# Exploring replacements in a minibinder for a DUF4189 protein

The target is a DUF4189 domain-containing protein from Betaproteobacteria.

Target sequence: MKKLFFVLLGLTSLNVYANGCGGEYQPATGTCRIIDSSGRQILYNVGSPQSSNSGSTQSQPKVVNINVPSKYGALAVNLKTGISGGALDMDSRAAAEREAIRTCEREGSNKPCVIAASVRNGCIAVAQGNKGKILKTFYGMKEPGLAETEALRKCRAAGVSGCKIVVSEGCSMPKF

Starting binder sequence: EIKITIEINPKERIINIYIDNATLYLTLRIVLRIIELLGLKGKFEIEIKPYKKTKDDDDDDDDIDFGDYYVEIKILNPQ

Every structure and outcome here comes from computational prediction, not from measurement.

## 1. T23D and G42W

The first variant, T23D with G42W, is predicted to impair binding. The binder's loop residue T23 rests against target E143, and aspartate puts a negative charge beside that glutamate, making repulsion a plausible cause. Binder G42 only grazes target L8, and tryptophan finds no lasting partner. The starting sequence remains the working design.

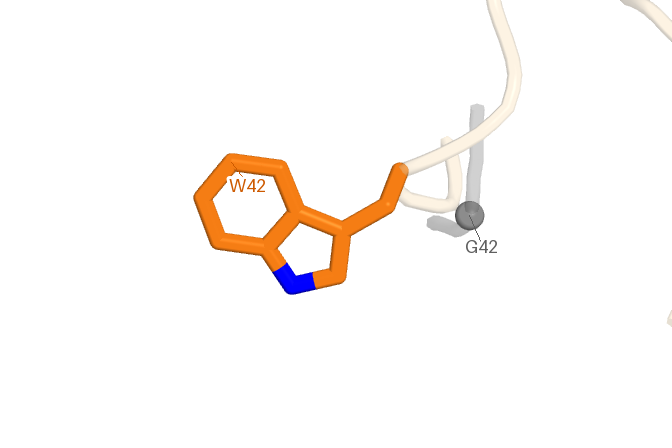
G42W, with no target residue near enough to draw; close-ups show old side chains in gray, new ones in orange and target residues in blue. Each close-up shows one of several predicted models, with close polar atoms joined by dashes; the text follows the consensus of the predictions, so the two can differ.

## 2. F44L, E47S and I64L

Combining F44L, E47S and I64L gives a large predicted loss, and the variant is dropped. Beforehand, binder I64 lies in a loop against target M141 and K142, while F44 and E47 in the binder's third strand have no stable target contacts. The variant cannot be placed reliably on the target, so there are no new contacts to explain the result.

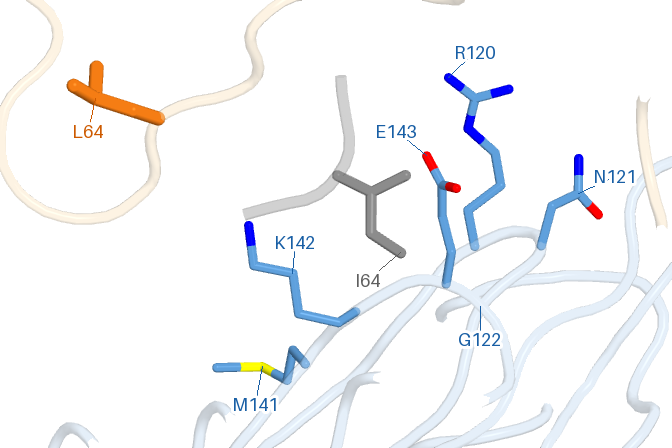
I64L, overlaid on the earlier pose, with target R120, N121, M141, K142 and E143.

## 3. T54V, D58E and D61Y

With T54V, D58E and D61Y, the modelled interaction gets stronger, and this becomes the working design. In the binder's second helix, D58 formed a salt bridge with target R120, and D61 with target R93. Now the longer E58 reaches R93 while lying against R120, and Y61 packs against R93, a pairing that suits arginine's flat charged group. Binder V54 has no steady partner, but D63 gains a backbone hydrogen bond with target M141. No replacement can be credited alone.

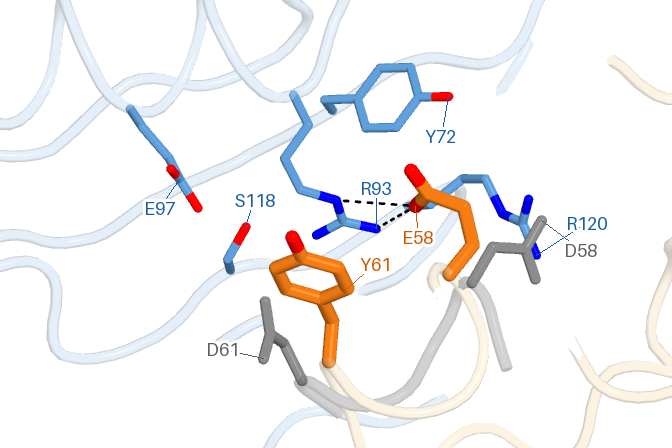
D61Y and D58E with target Y72, R93, E97, S118 and R120.

## 4. L32A, Y61W and F66Q

The variant carrying L32A, Y61W and F66Q underperforms in silico and is set aside. In a different pose, binder W61 loses tyrosine's contact with target R93 and only brushes S118. Binder Q66 hydrogen-bonds to target R120 but lacks phenylalanine's packing against N121. Position 32 engages the target in neither form. The lost packing may outweigh the new hydrogen bond.

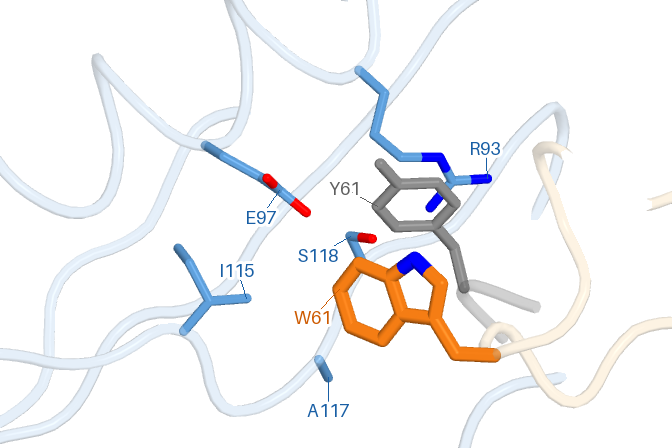
Y61W with target R93, E97, I115, A117 and S118.

## 5. I2V, L28H and K43R

Together, I2V, L28H and K43R are expected to reduce affinity, so the working design stands. In the binder's first strand, V2 keeps the backbone hydrogen bond to target V68 but loses isoleucine's contact with target P174. Positions 28 and 43 make no lasting contact before or after, suggesting that valine's shorter hydrophobic reach matters.

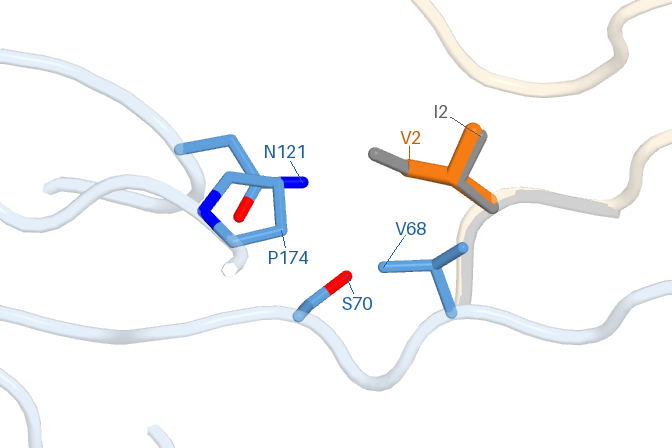
I2V with target V68, S70, N121 and P174.

## 6. E1M and N9Y

E1M and N9Y yield a predicted gain, and both join the working design. Binder M1 retains glutamate's contacts with target N67, P69 and S70 and adds V68. Where binder N9 had no steady partner, tyrosine lies along target T57, S59 and P61. Nearby, binder E7 meets target P61, and binder E12 hydrogen-bonds to S59. Extra packing at both ends of the first strand plausibly secures its pairing with the target.

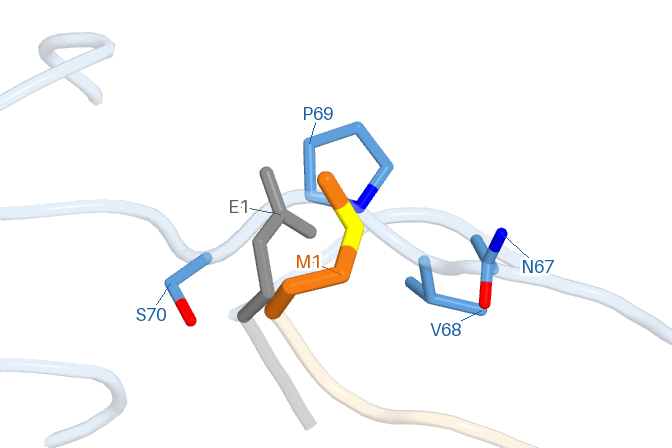
E1M with target N67, V68, P69 and S70.

## 7. L28R and P50K

Introducing L28R and P50K leaves predicted binding about the same, and neither is kept. In the current pose, L28 in the binder's first helix touches target G22 and Y44, whereas arginine only skims target L4. Binder K50 loses proline's faint contacts around target G47. These interactions appear to contribute little.

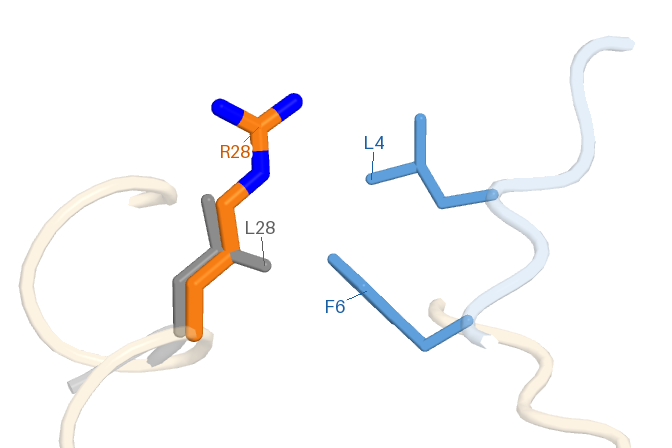
L28R with target L4 and F6.

## 8. I4V and I30Y

The modelled interaction gets weaker with I4V and I30Y, which are discarded. Binder V4 preserves the backbone hydrogen bond to target I66 but no longer packs against it. In the binder's first helix, Y30 keeps isoleucine's contact with target F176 and adds V68. As at position 2, trimming a strand isoleucine may cost useful packing, although the bulkier tyrosine could also be responsible.

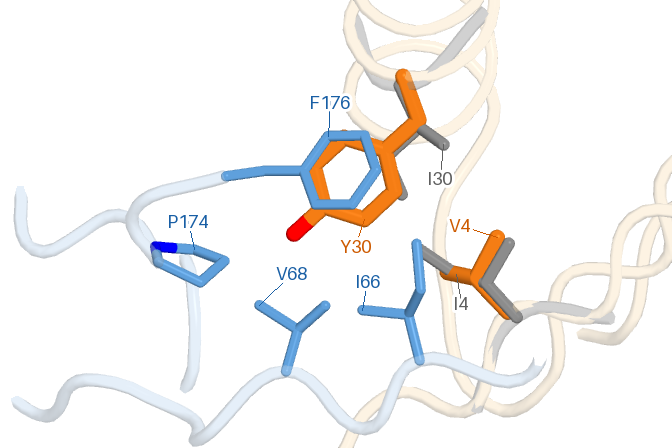
I4V and I30Y with target I66, V68, P174 and F176.

## 9. Y9R and T23K

Y9R with T23K is predicted to impair binding severely, and the working design is unchanged. The binder adopts a different pose, with R9 still against target P61 but no longer against T57 and S59. Binder K23 hardly reaches target E143, where threonine packed. Opposite charges therefore do not guarantee a salt bridge, and lost packing at either site could explain the drop.

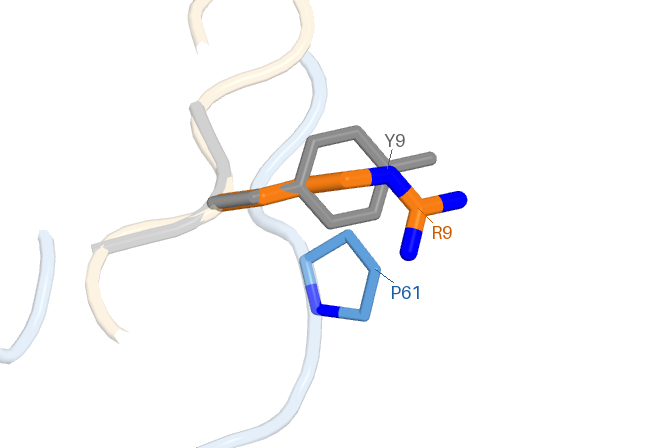
Y9R with target P61.

## 10. I46V, E47N and P50L

I46V, E47N and P50L perform on a par with the working design in silico and are not adopted. Binder I46 had packed against target Y44 and paired its backbone with N45, while binder E47 and P50 made only glancing contacts. None of the new residues holds the target, suggesting that this third-strand attachment is dispensable.

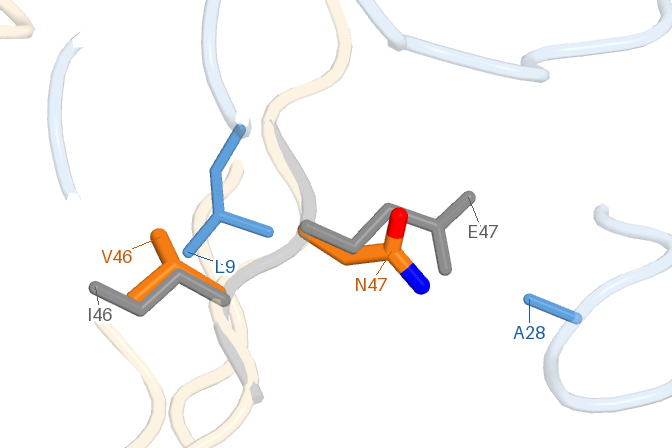
I46V and E47N with target L9 and A28.

## 11. K49R, P50K and E58D

Little change in affinity is expected from K49R, P50K and E58D, so the working design stays. Binder R49 gives up lysine's hydrogen bond to target Q50, and K50 again finds no partner. Binder D58 forms salt bridges with both target R93 and R120, where glutamate bridged only R93. Either acidic side chain seems to suit this site.

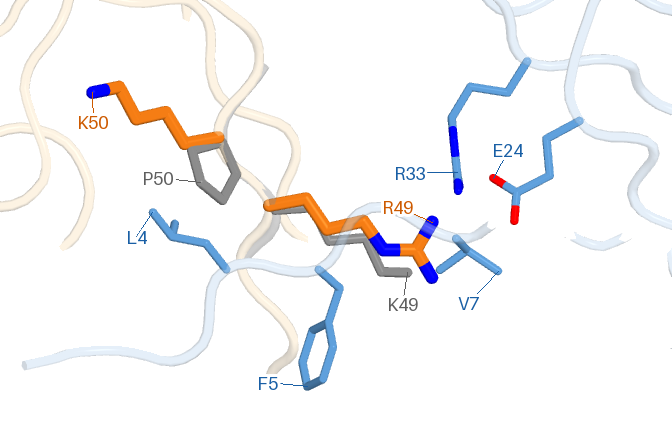
K49R and P50K with target L4, F5, V7, E24 and R33.

## 12. N21D, F66R and D68I

The variant with N21D, F66R and D68I outperforms the working design in silico and takes its place. In the binder's second strand, D21 turns a hydrogen bond with target R120 into a salt bridge, and binder E58 now bridges to R120 too. Binder R66 lies against R120, as phenylalanine did, and hydrogen-bonds to its backbone; the nearby acids may offset the repulsion between these arginines. Binder position 68 remains without a stable contact. Closer engagement of R120 is a likely explanation, though no replacement is isolated.

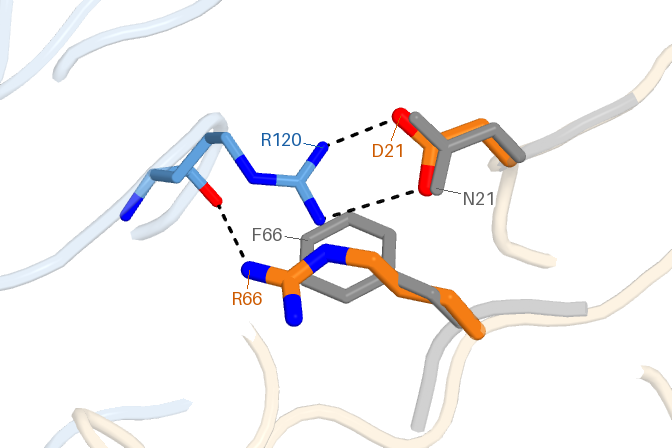
F66R and N21D with target R120.

## 13. K43W, E45Q and Y61Q

K43W, E45Q and Y61Q bring no clear predicted gain or loss and are left behind. Binder positions 43 and 45 have no steady partners in either form. Binder Q61 trades tyrosine's packing against target R93 for light touches on R93, S118 and M141, so the aromatic ring appears nonessential here.

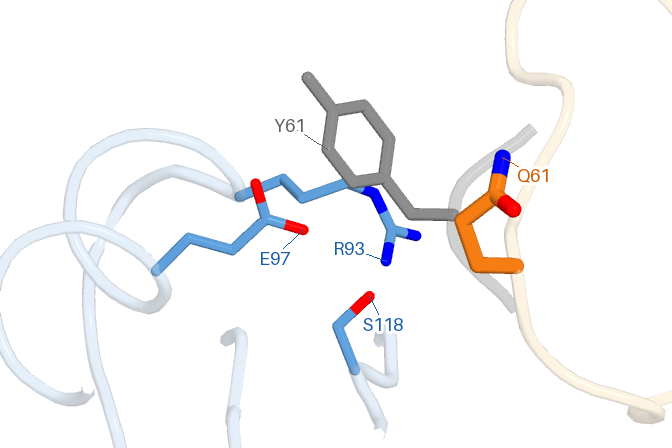
Y61Q with target R93, E97 and S118.

## 14. K43I, K49E and Y61D

The modelled interaction holds roughly steady with K43I, K49E and Y61D, and none is retained. Binder positions 43 and 49 lack lasting contacts before and after. Binder D61 leaves target R93, and binder E58 loses target R120, but binder D59 picks up a salt bridge to R93. Neighbors in this acidic stretch may compensate for one another.

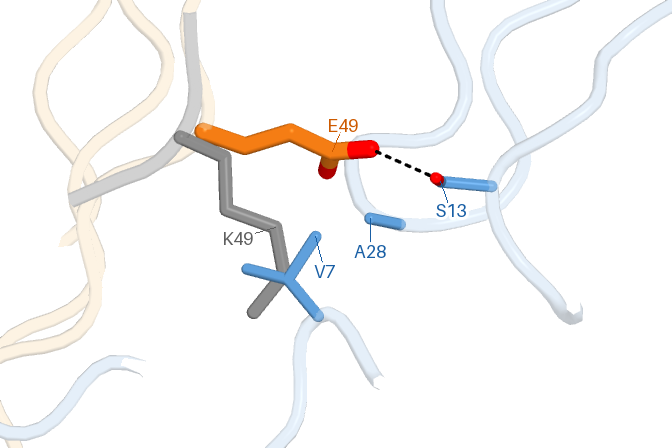
K49E with target V7, S13 and A28.

## 15. I4H, E45M and E58M

I4H, E45M and E58M are expected to reduce affinity sharply, and the variant is rejected. Binder H4 keeps its backbone bond and adds packing against target I66 and V68, while position 45 remains unengaged. Uncharged M58 loses the salt bridges to target R93 and R120, although binder D60 takes them over. That substitute may be inadequate, or polar histidine may suit its hydrophobic neighbors poorly; the contacts do not settle which.

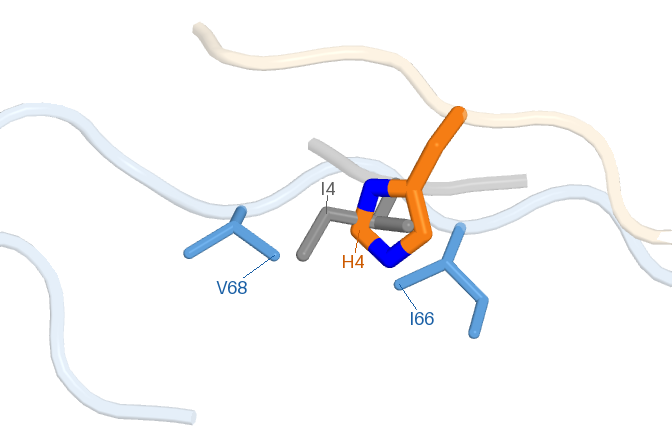
I4H with target I66 and V68.

## 16. I8V, L76F and N77Q

Predicted binding is essentially unchanged by I8V, L76F and N77Q, which are not carried forward. Binder V8 maintains isoleucine's backbone hydrogen bond to target K62, and loop positions 76 and 77 have no stable partners either way. Position 8 seems to work mainly through its backbone, which valine preserves.

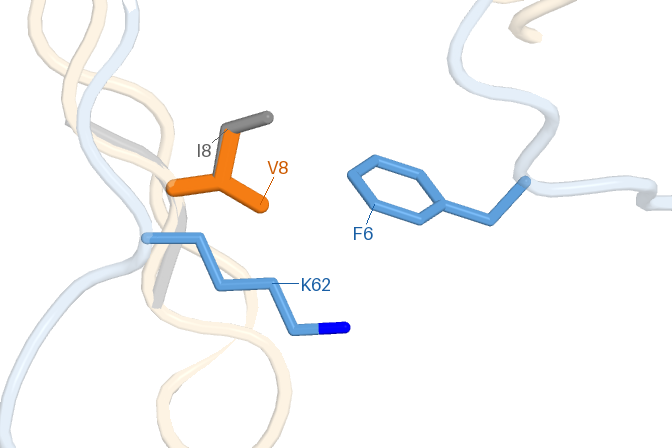
I8V with target F6 and K62.

## 17. R29I, D62W and K74Q

A predicted loss follows R29I, D62W and K74Q, leaving the working design in place. The binder's loop residue D62 touches target V119 and M141 and hydrogen-bonds to the R120 backbone. Tryptophan extends the packing to target K142 but forfeits that bond. Binder E58 also loses its bridge to target R93, and binder D63 and D65 approach the like-charged target E143. With positions 29 and 74 unengaged throughout, disturbed polar contacts are a plausible cause.

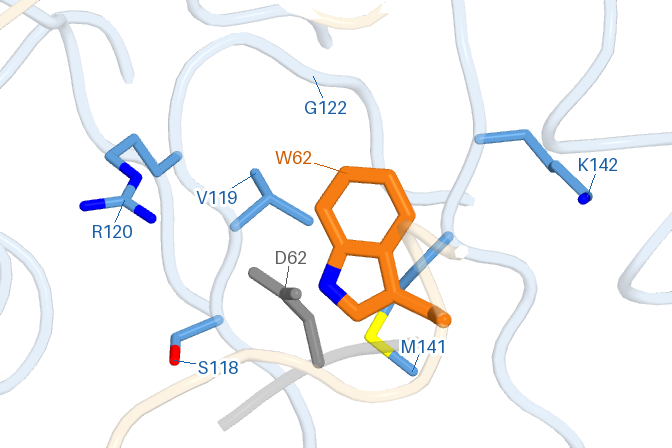
D62W with target S118, V119, R120, G122, M141 and K142.

## 18. E47F, K49V and D65R

E47F, K49V and D65R roughly match the working design in silico and are not taken up. At previously unengaged third-strand positions, binder F47 settles against target N45, G47, S48 and P49, and binder V49 also meets P49. Binder R65 loses aspartate's faint contact with target E143, and binder E58 stops packing against target R120. The added hydrophobic contact brings no evident net benefit.

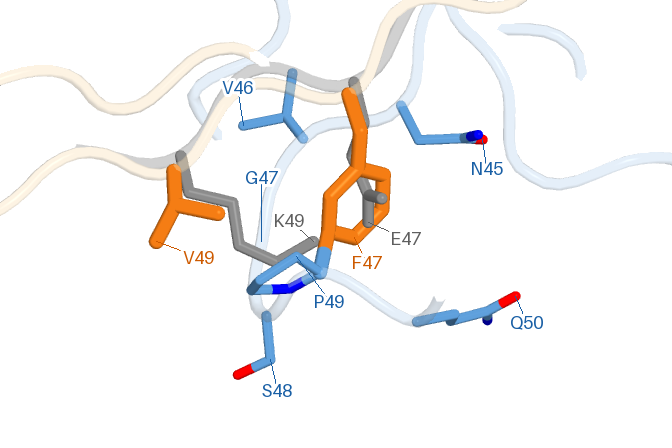
E47F and K49V with target N45, V46, G47, S48, P49 and Q50.

## The resulting design

Variant 12 is the best overall, carrying E1M, N9Y, N21D, T54V, D58E, D61Y, F66R and D68I. It is predicted to improve binding greatly over the start, and its interface is modelled with confidence.

Final binder sequence: MIKITIEIYPKERIINIYIDDATLYLTLRIVLRIIELLGLKGKFEIEIKPYKKVKDDEDDYDDIDRGIYYVEIKILNPQ

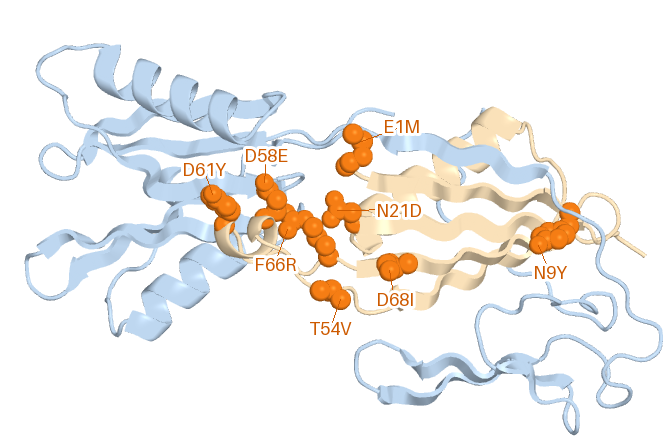
The final complex, with the target pale blue, the binder pale orange and side chains that differ from the start as orange spheres.

## What this target wants from a binder

The predictions favor a first strand that pairs its backbone with target K62, V64, I66 and V68, with isoleucine at binder positions 2 and 4 and large packing residues, M1 and Y9, at its ends. Alongside it, binder Y25, L26, I30 and R33 cover the hydrophobic patch around target M173, P174 and F176.

They also favor acids facing target R93 and R120: aspartate at binder position 21, and glutamate or aspartate at 58. Binder D62 and R66 supply hydrogen bonds to the R120 backbone, while binder D63 pairs with target K154. Beside target E143, the binder's small, neutral T23 appears preferable to either charge tried. Binder position 61 tolerates tyrosine, glutamine or aspartate, and third-strand contacts seem to matter little.

Because the replacements come in groups, the cautions are inferences. The predictions argue against shortening binder I2 or I4, placing histidine at 4 or arginine at 9, removing the acid at 58, exchanging I64 for leucine, and introducing tryptophan at 61 or 62.